Target, a bacterial HTH cro/C1-type domain-containing protein: MGSVLGFPGIDPMDAVVGARIRRWRDQRGVTFDDLAAAIDLTPEALRRVEAGREHLDSAQLDAATRALRLPVWALVSDAPAY

Starting binder, a nanobody numbered sequentially along its chain: EVQLVESGGGTVQPGGSLRLSCEVSGTGFRIRSMGWDRQAPGKQRELVATIRSDGKTNYADSVKGRFAISRDKDKNTVYLEMNNLKPEDTAVYYCDVLFRDLGSGRVYTSWGQGTQVTVSS

Co-folded model of the target and the binder:
């Protein structure tokens, strides 16, 4: 699927998910390396994910949600419930 | 396996103080981050405070200046000192921990069972 934002390669949902991961990583006091290890990503891949330039599959989203101690769906929900 | 035991909850009057404790037990792990969440009746769970292994702390805006998180590395224990308590602080308080298993190198999370704090006028 092409980008709806007019900038190639950026999915609006990936941007939302990435921003939420970074926000909750800071809020929870999780280091960048620890989060990468918890979701089985390289630090470089996590950097791209947080920038919205790479998406997580369902297993990776679940791992991120658990590592950040969030309610189910918090990373992909339309409402900022957490 | 990592186990968490919370204590220190109770009932106090507005303006009162409580100190919550959470002891993390088990072997073969290194704590990376600890913290407290709370859930009031009819509300969603919210972050209260966190402390990293390097001592960096973070607080929800609603508790800044009233609550203090601290850690005793010798006992693997995290504390939440709650001062100037208000009725809106009434909630179940949950301890959480992010830890690295030294055998596998994997990073995991765990939660406590919760302890009730009630602030009633």
């Amino acid at each position: 699927m092409g980008s709806v934002l007019g900038f190639p390669g950026i999915d609006p949902m990936d941007a939302v998910v990435g921003a939420r991961i970074r926000r909750w990583r800071d809020q929870r006091g999780v280091t960048f390396d620890d989060l990468a290890a918890a979701i089985d990503l390289t630090p470089e891949a996590l950097r791209r994910v947080e920038a919205g330039r790479e998406h997580l599959d369902s297993a990776q989203l679940d791992a991120a949600t658990r590592a950040l101690r969030l309610p189910v769906w918090a990373l992909v929900s339309d409402a900022p419930a957490y | 396996e990592v186990q968490l035991v919370e204590s220190g909850g109770g009932t106090v009057q507005p303006g009162g103080s409580l100190r919550l404790s959470c002891e993390v037990s088990g072997t073969g792990f290194r704590i990376r981050s600890m913290g407290w969440d709370r859930q009031a009746p009819g509300k969603q769970r919210e972050l209260v405070a966190t402390i990293r292994s390097d001592g960096k702390t973070n607080y929800a805006d609603s508790v800044k200046g009233r609550f203090a998180i601290s850690r005793d590395k010798d006992k693997n224990t995290v504390y939440l000192e709650m001062n100037n308590l208000k009725p809106e602080d009434t909630a179940v308080y949950y301890c959480d921990v992010l830890f690295r298993d030294l055998g596998s190198g994997r990073v995991y999370t765990s939660w406590g069972q919760g302890t009730q704090v009630t602030v009633s006028s």

The site combined helix and loop. In the starting complex, the target's Arg28 and Arg69 formed salt bridges with the binder's Asp37 and Asp96, while its Asp34 paired with the binder's Arg32 and Arg100. Nonpolar surface at the target's Val30, Ala37, Ala38 and Ala67 lay against CDR3. All structures and binding outcomes described here were computed, not measured. Mutations always refer to the binder, and the best design so far served as the baseline.

Judged against the starting design, the Asp96Ser/Arg100Lys variant's predicted hold on the target was firmer. Ser96 replaced the salt bridge to the target's Arg69 with a hydrogen bond, and Lys100 let go of Asp34. The binder's Asp37 also lost its bridge, but its Arg106 gained hydrogen bonds to the backbone of the target's Ala37 and Ala38, which may have compensated. Both mutations entered the baseline.

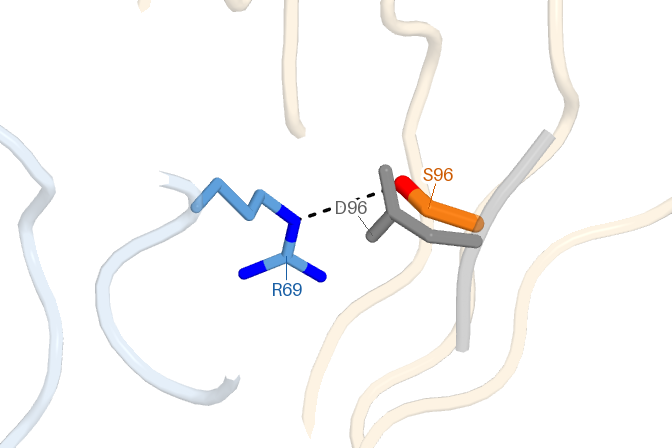
Asp96Ser beside Arg69, with the old side chain gray, the new one orange and target residues blue. Each close-up shows one of several predicted models, with close polar atoms joined by dashes; the text counts only contacts that most of the models share.

In this binder, Arg32Lys with Arg106Lys sharply reduced predicted binding, and no reliable complex emerged. Arg32 had paired with the target's Asp34, and Arg106 with Asp40 as well as the nearby backbone. Lysine keeps the charge but lacks arginine's broad array of hydrogen-bond donors, so charge alone was apparently insufficient.

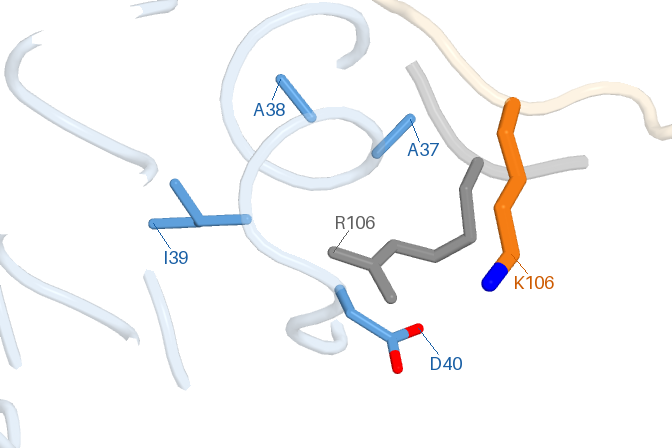
Arg106Lys near the target's Ala37, Ala38 and Asp40.

Arg106Thr with Val107Ile was expected to weaken binding. Short, neutral Thr106 made no lasting contact, and the binder shifted pose. Val107 had rested on the target's Ala37 and Ala38, whereas Ile107 lay against Trp24 and Tyr82 and formed a backbone hydrogen bond with Arg28. Losing the Arg106 tether may have allowed the move.

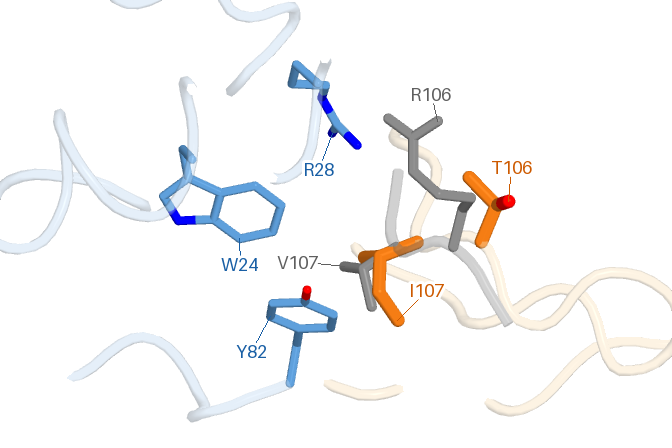
Val107Ile and Arg106Thr with the target's Trp24, Arg28 and Tyr82.

For Arg32Tyr with Arg52Met, the affinity forecast was steeply down, and the binder's placement was uncertain. Tyrosine could not reproduce the salt bridge to the target's Asp34, nor could methionine's side chain donate a hydrogen bond to the Gly29 backbone. Either change might have been responsible.

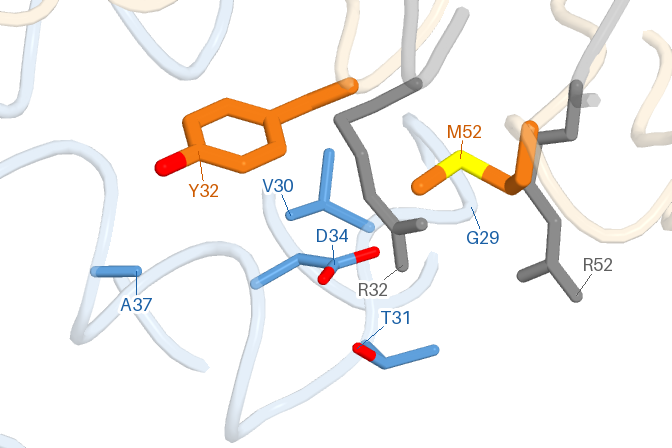
Arg52Met and Arg32Tyr near the target's Gly29, Thr31 and Asp34.

Predicted affinity for the Arg32Ser/Leu98Ile variant fell a long way, with no dependable pose. Besides removing a charge opposite the target's Asp34, it reshaped the leucine that had covered Val30 and Ala67. Isoleucine is similarly hydrophobic but branches closer to the backbone, and may have fitted that patch poorly.

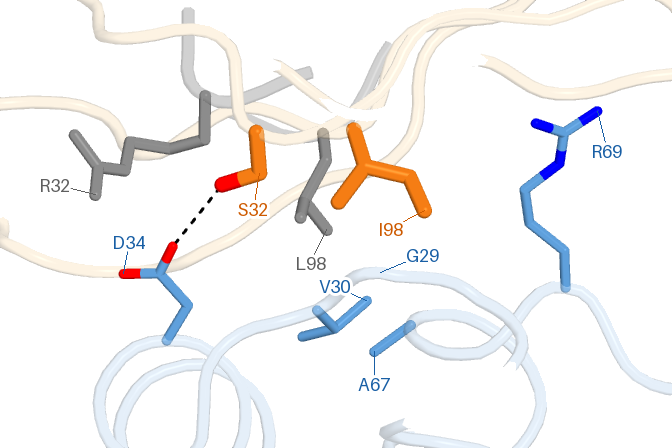
Leu98Ile and Arg32Ser near the target's Val30, Asp34 and Ala67.

The Thr50Tyr/Gly105Phe mutant was predicted to bind far less avidly than the baseline. Thr50 had lain against the target's Arg69, and Gly105 had only grazed Ala37. No convincing complex formed, perhaps because a ring crowded the interface or because CDR3 needed glycine's flexibility.

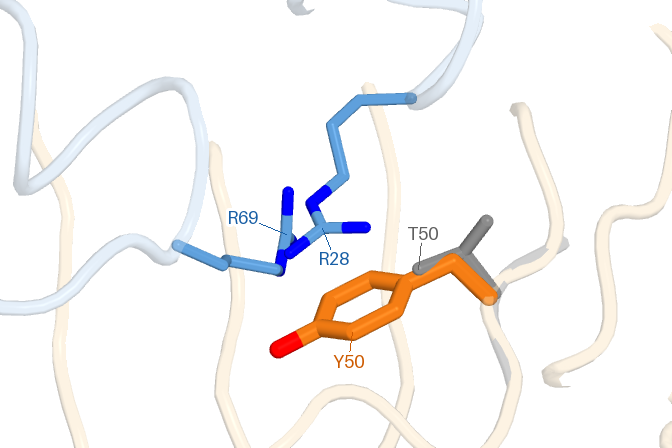
Thr50Tyr beside the target's Arg28 and Arg69.

Against the baseline, the Arg32Tyr/Ser33Glu variant's modelled grip was much looser. Ser33 had only brushed the target's Arg69, and a glutamate might in principle have paired with it. The pose was unresolved, however, and the pair made CDR1 both bulkier at position 33 and more negative near the target's Asp34.

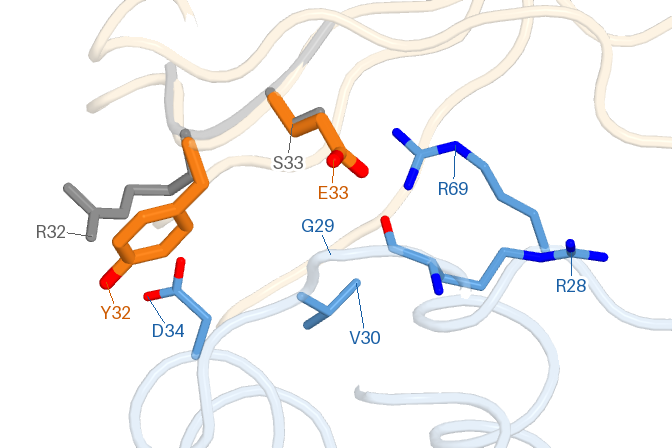
Arg32Tyr and Ser33Glu near the target's Arg28, Asp34 and Arg69.

Ser96Ile with Arg106Lys greatly reduced computed binding and left no trustworthy pose. Isoleucine had no hydroxyl to offer the target's Arg69, and lysine again replaced the arginine that held Ala37, Ala38 and Asp40. Polar contacts in two separate places were thus disturbed at once.

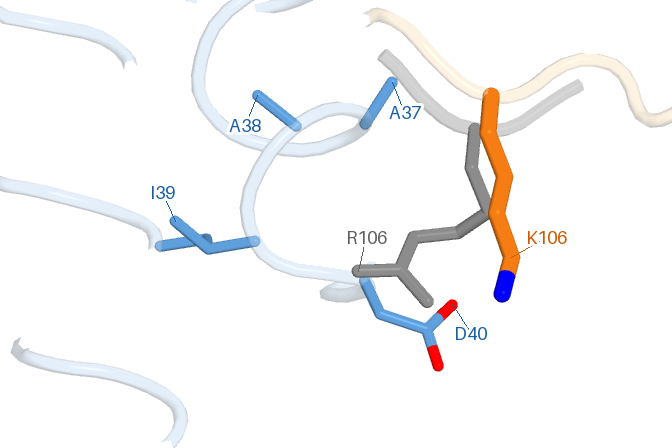
Arg106Lys beside the target's Ala37, Ala38, Ile39 and Asp40.

Arg32Ala with Val107Tyr was expected to improve binding. Ala32 still touched the target's Asp34, and the binder's Arg30 took over the salt bridge. Tyr107 covered Ala37 and Ala38 as valine had, but also packed against Asp34 and hydrogen-bonded to it. The binder's Ser33 gained hydrogen bonds to Arg69 and the Arg28 backbone, while Arg106 lost its backbone bonds and its packing on Asp40.

Neither Arg32 nor those Arg106 contacts were therefore indispensable. The small alanine may have made room for tyrosine, although their contributions were not separated. This variant became the baseline.

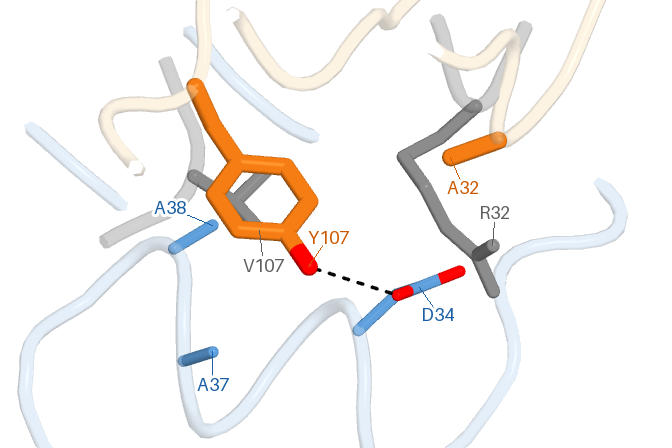
Val107Tyr and Arg32Ala with the target's Asp34, Ala37 and Ala38.

With Ser96Arg and Leu98Ile, the outlook for affinity was far poorer, and no pose could be assigned with confidence. Arginine put a positive charge where serine had bonded to the target's Arg69, inviting repulsion. Isoleucine may again have spoiled the fit over Val30 and Ala67.

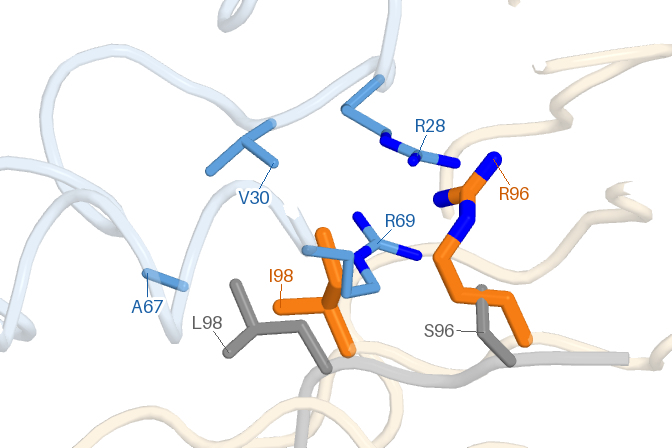
Leu98Ile and Ser96Arg near the target's Val30, Ala67 and Arg69.

Predicted affinity for the Ser33Asn/Tyr107Thr variant dropped sharply, and its placement was unclear. Both polar groups changed reach. Asparagine was probably an awkward substitute for the compact serine between the target's Arg28 and Arg69, while threonine was likely too short to span Asp34 and the two alanines.

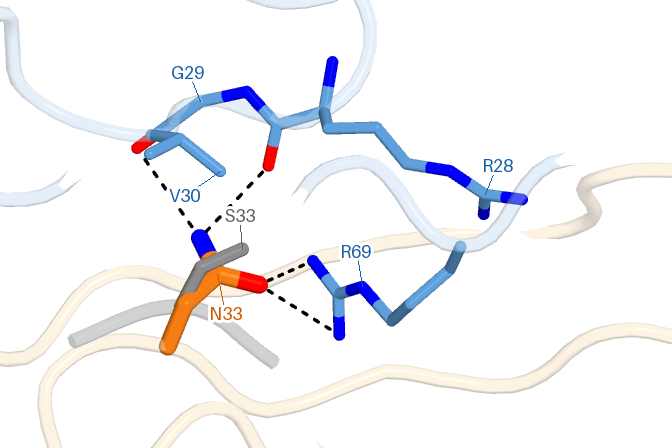
Ser33Asn among the target's Arg28, Gly29, Val30 and Arg69.

The Ala32Arg/Arg52Thr mutant was expected to bind much less avidly than the baseline, and gave no credible complex. The restored arginine may have competed with the binder's Arg30 and Tyr107 for space around the target's Asp34. Threonine, meanwhile, lacked the long chain that had lain across Gly29 and Thr31.

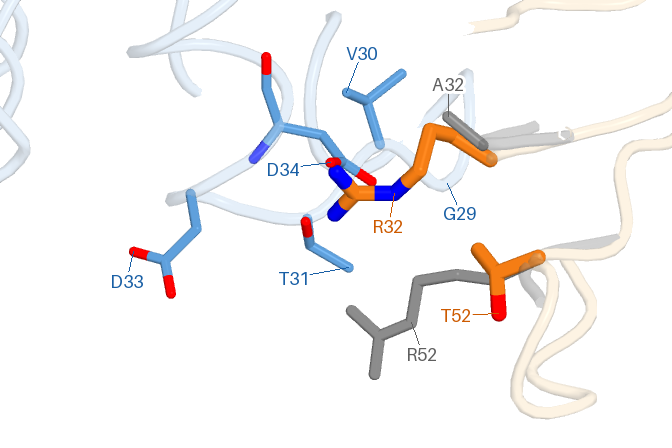
Arg52Thr and Ala32Arg near the target's Gly29, Thr31 and Asp34.

Beside the baseline, the Leu98Arg/Thr109His variant's predicted hold was far looser, with no settled pose. A charge replaced the leucine on the target's nonpolar Val30 and Ala67. A ring also replaced the threonine that had bonded to the Arg66 backbone and rested on Arg69. Either could have disrupted this part of the interface.

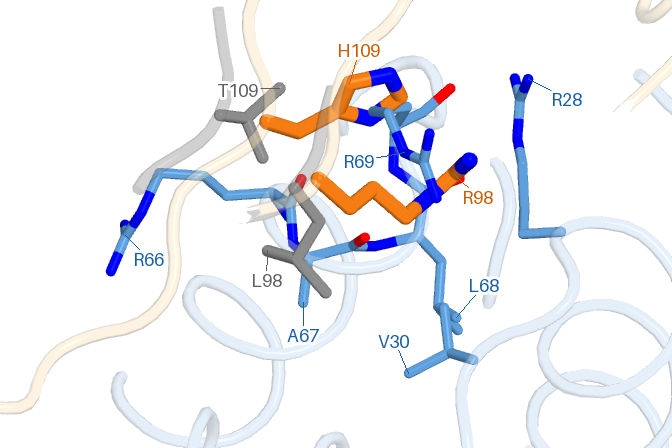
Leu98Arg and Thr109His near the target's Val30, Arg66, Ala67 and Arg69.

In this binder, Ser96Asp with Tyr107Ile strongly reduced modelled binding. Asp96 recovered its salt bridge to the target's Arg69, and Lys100 gained one to Asp34. Ile107 kept tyrosine's packing partners but not its hydrogen bond. In the framework, Arg45 lost the target's Tyr82 and Leu47 lost Gln27. The added salt bridges evidently did not offset the other changes.

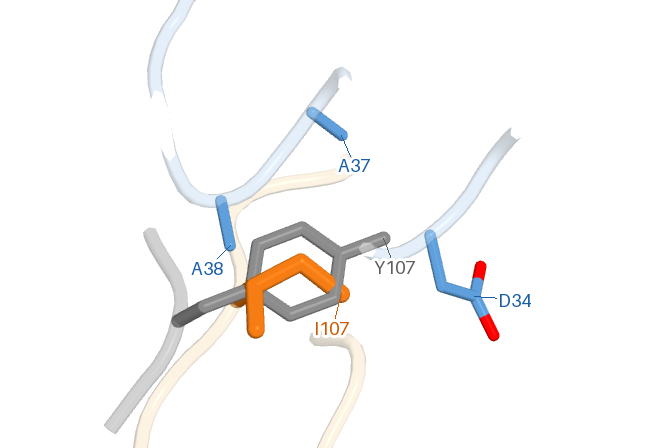
Tyr107Ile beside the target's Asp34, Ala37 and Ala38.

Arg52Asn with Tyr107Arg was expected to weaken binding severely, and the complex was poorly defined. Arginine could in principle pair with the target's Asp34, but may have covered Ala37 and Ala38 less well than a ring. Asparagine shortened the side chain that had rested on Gly29 and Thr31.

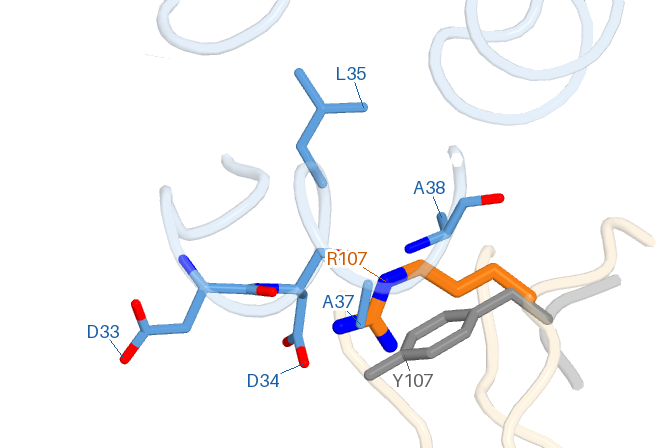
Tyr107Arg near the target's Asp33, Asp34, Ala37 and Ala38.

For Arg30Tyr with Tyr107Leu, the affinity call was markedly down, again without a reliable pose. The pair removed both the charge and the original hydroxyl that had engaged the target's Asp34, plausibly leaving that carboxylate without a well-placed partner.

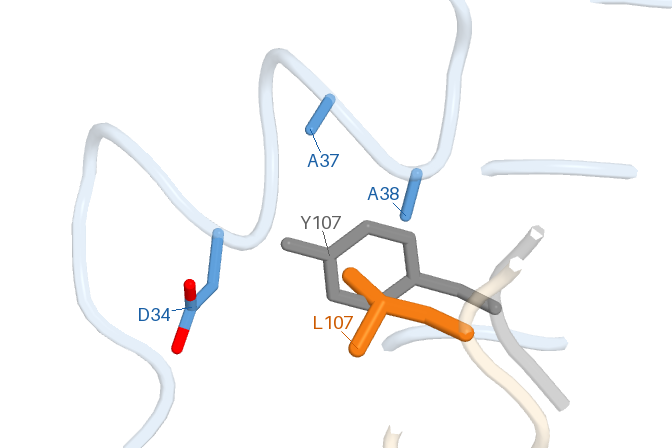
Tyr107Leu beside the target's Asp34, Ala37 and Ala38.

The best design carried Arg32Ala, Asp96Ser, Arg100Lys and Val107Tyr. It was predicted to bind far better than the starting nanobody, with moderate confidence in its interface.

Its sequence was: EVQLVESGGGTVQPGGSLRLSCEVSGTGFRIASMGWDRQAPGKQRELVATIRSDGKTNYADSVKGRFAISRDKDKNTVYLEMNNLKPEDTAVYYCSVLFKDLGSGRYYTSWGQGTQVTVSS

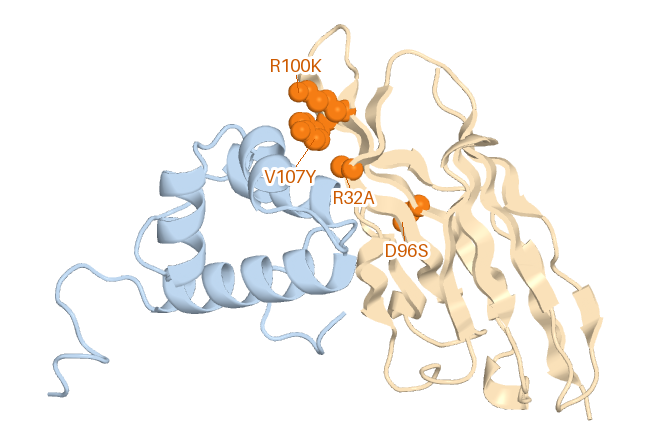
The final complex, with the target pale blue, the binder pale orange and side chains that differ from the start as orange spheres.

Because mutations came in pairs, the preferences at individual positions remained inferences. Around the target's Asp34, Ala37 and Ala38, the predictions favored a binder with a hydrogen-bonding ring, Tyr107, accompanied by a small Ala32 and a positive Arg30. At the target's Arg69 they favored small hydroxyl residues, Ser33 and Ser96, with Thr109 and Trp111 packed alongside. The target's Val30 and Ala67 were best served by Leu98, and its Gly29 and Thr31 by the long Arg52. The binder's Asp37, Arg45, Leu47, Thr50 and Asn58 completed the interface around the target's Trp24, Gln27, Arg28 and Tyr82.

The predictions disfavored pairs that added bulk or positive charge beside the target's Arg69, put branching near the backbone or a charge at binder position 98, or replaced Arg52 or Tyr107. Overall, they favored close fit and well-placed hydrogen bonds over simply adding salt bridges.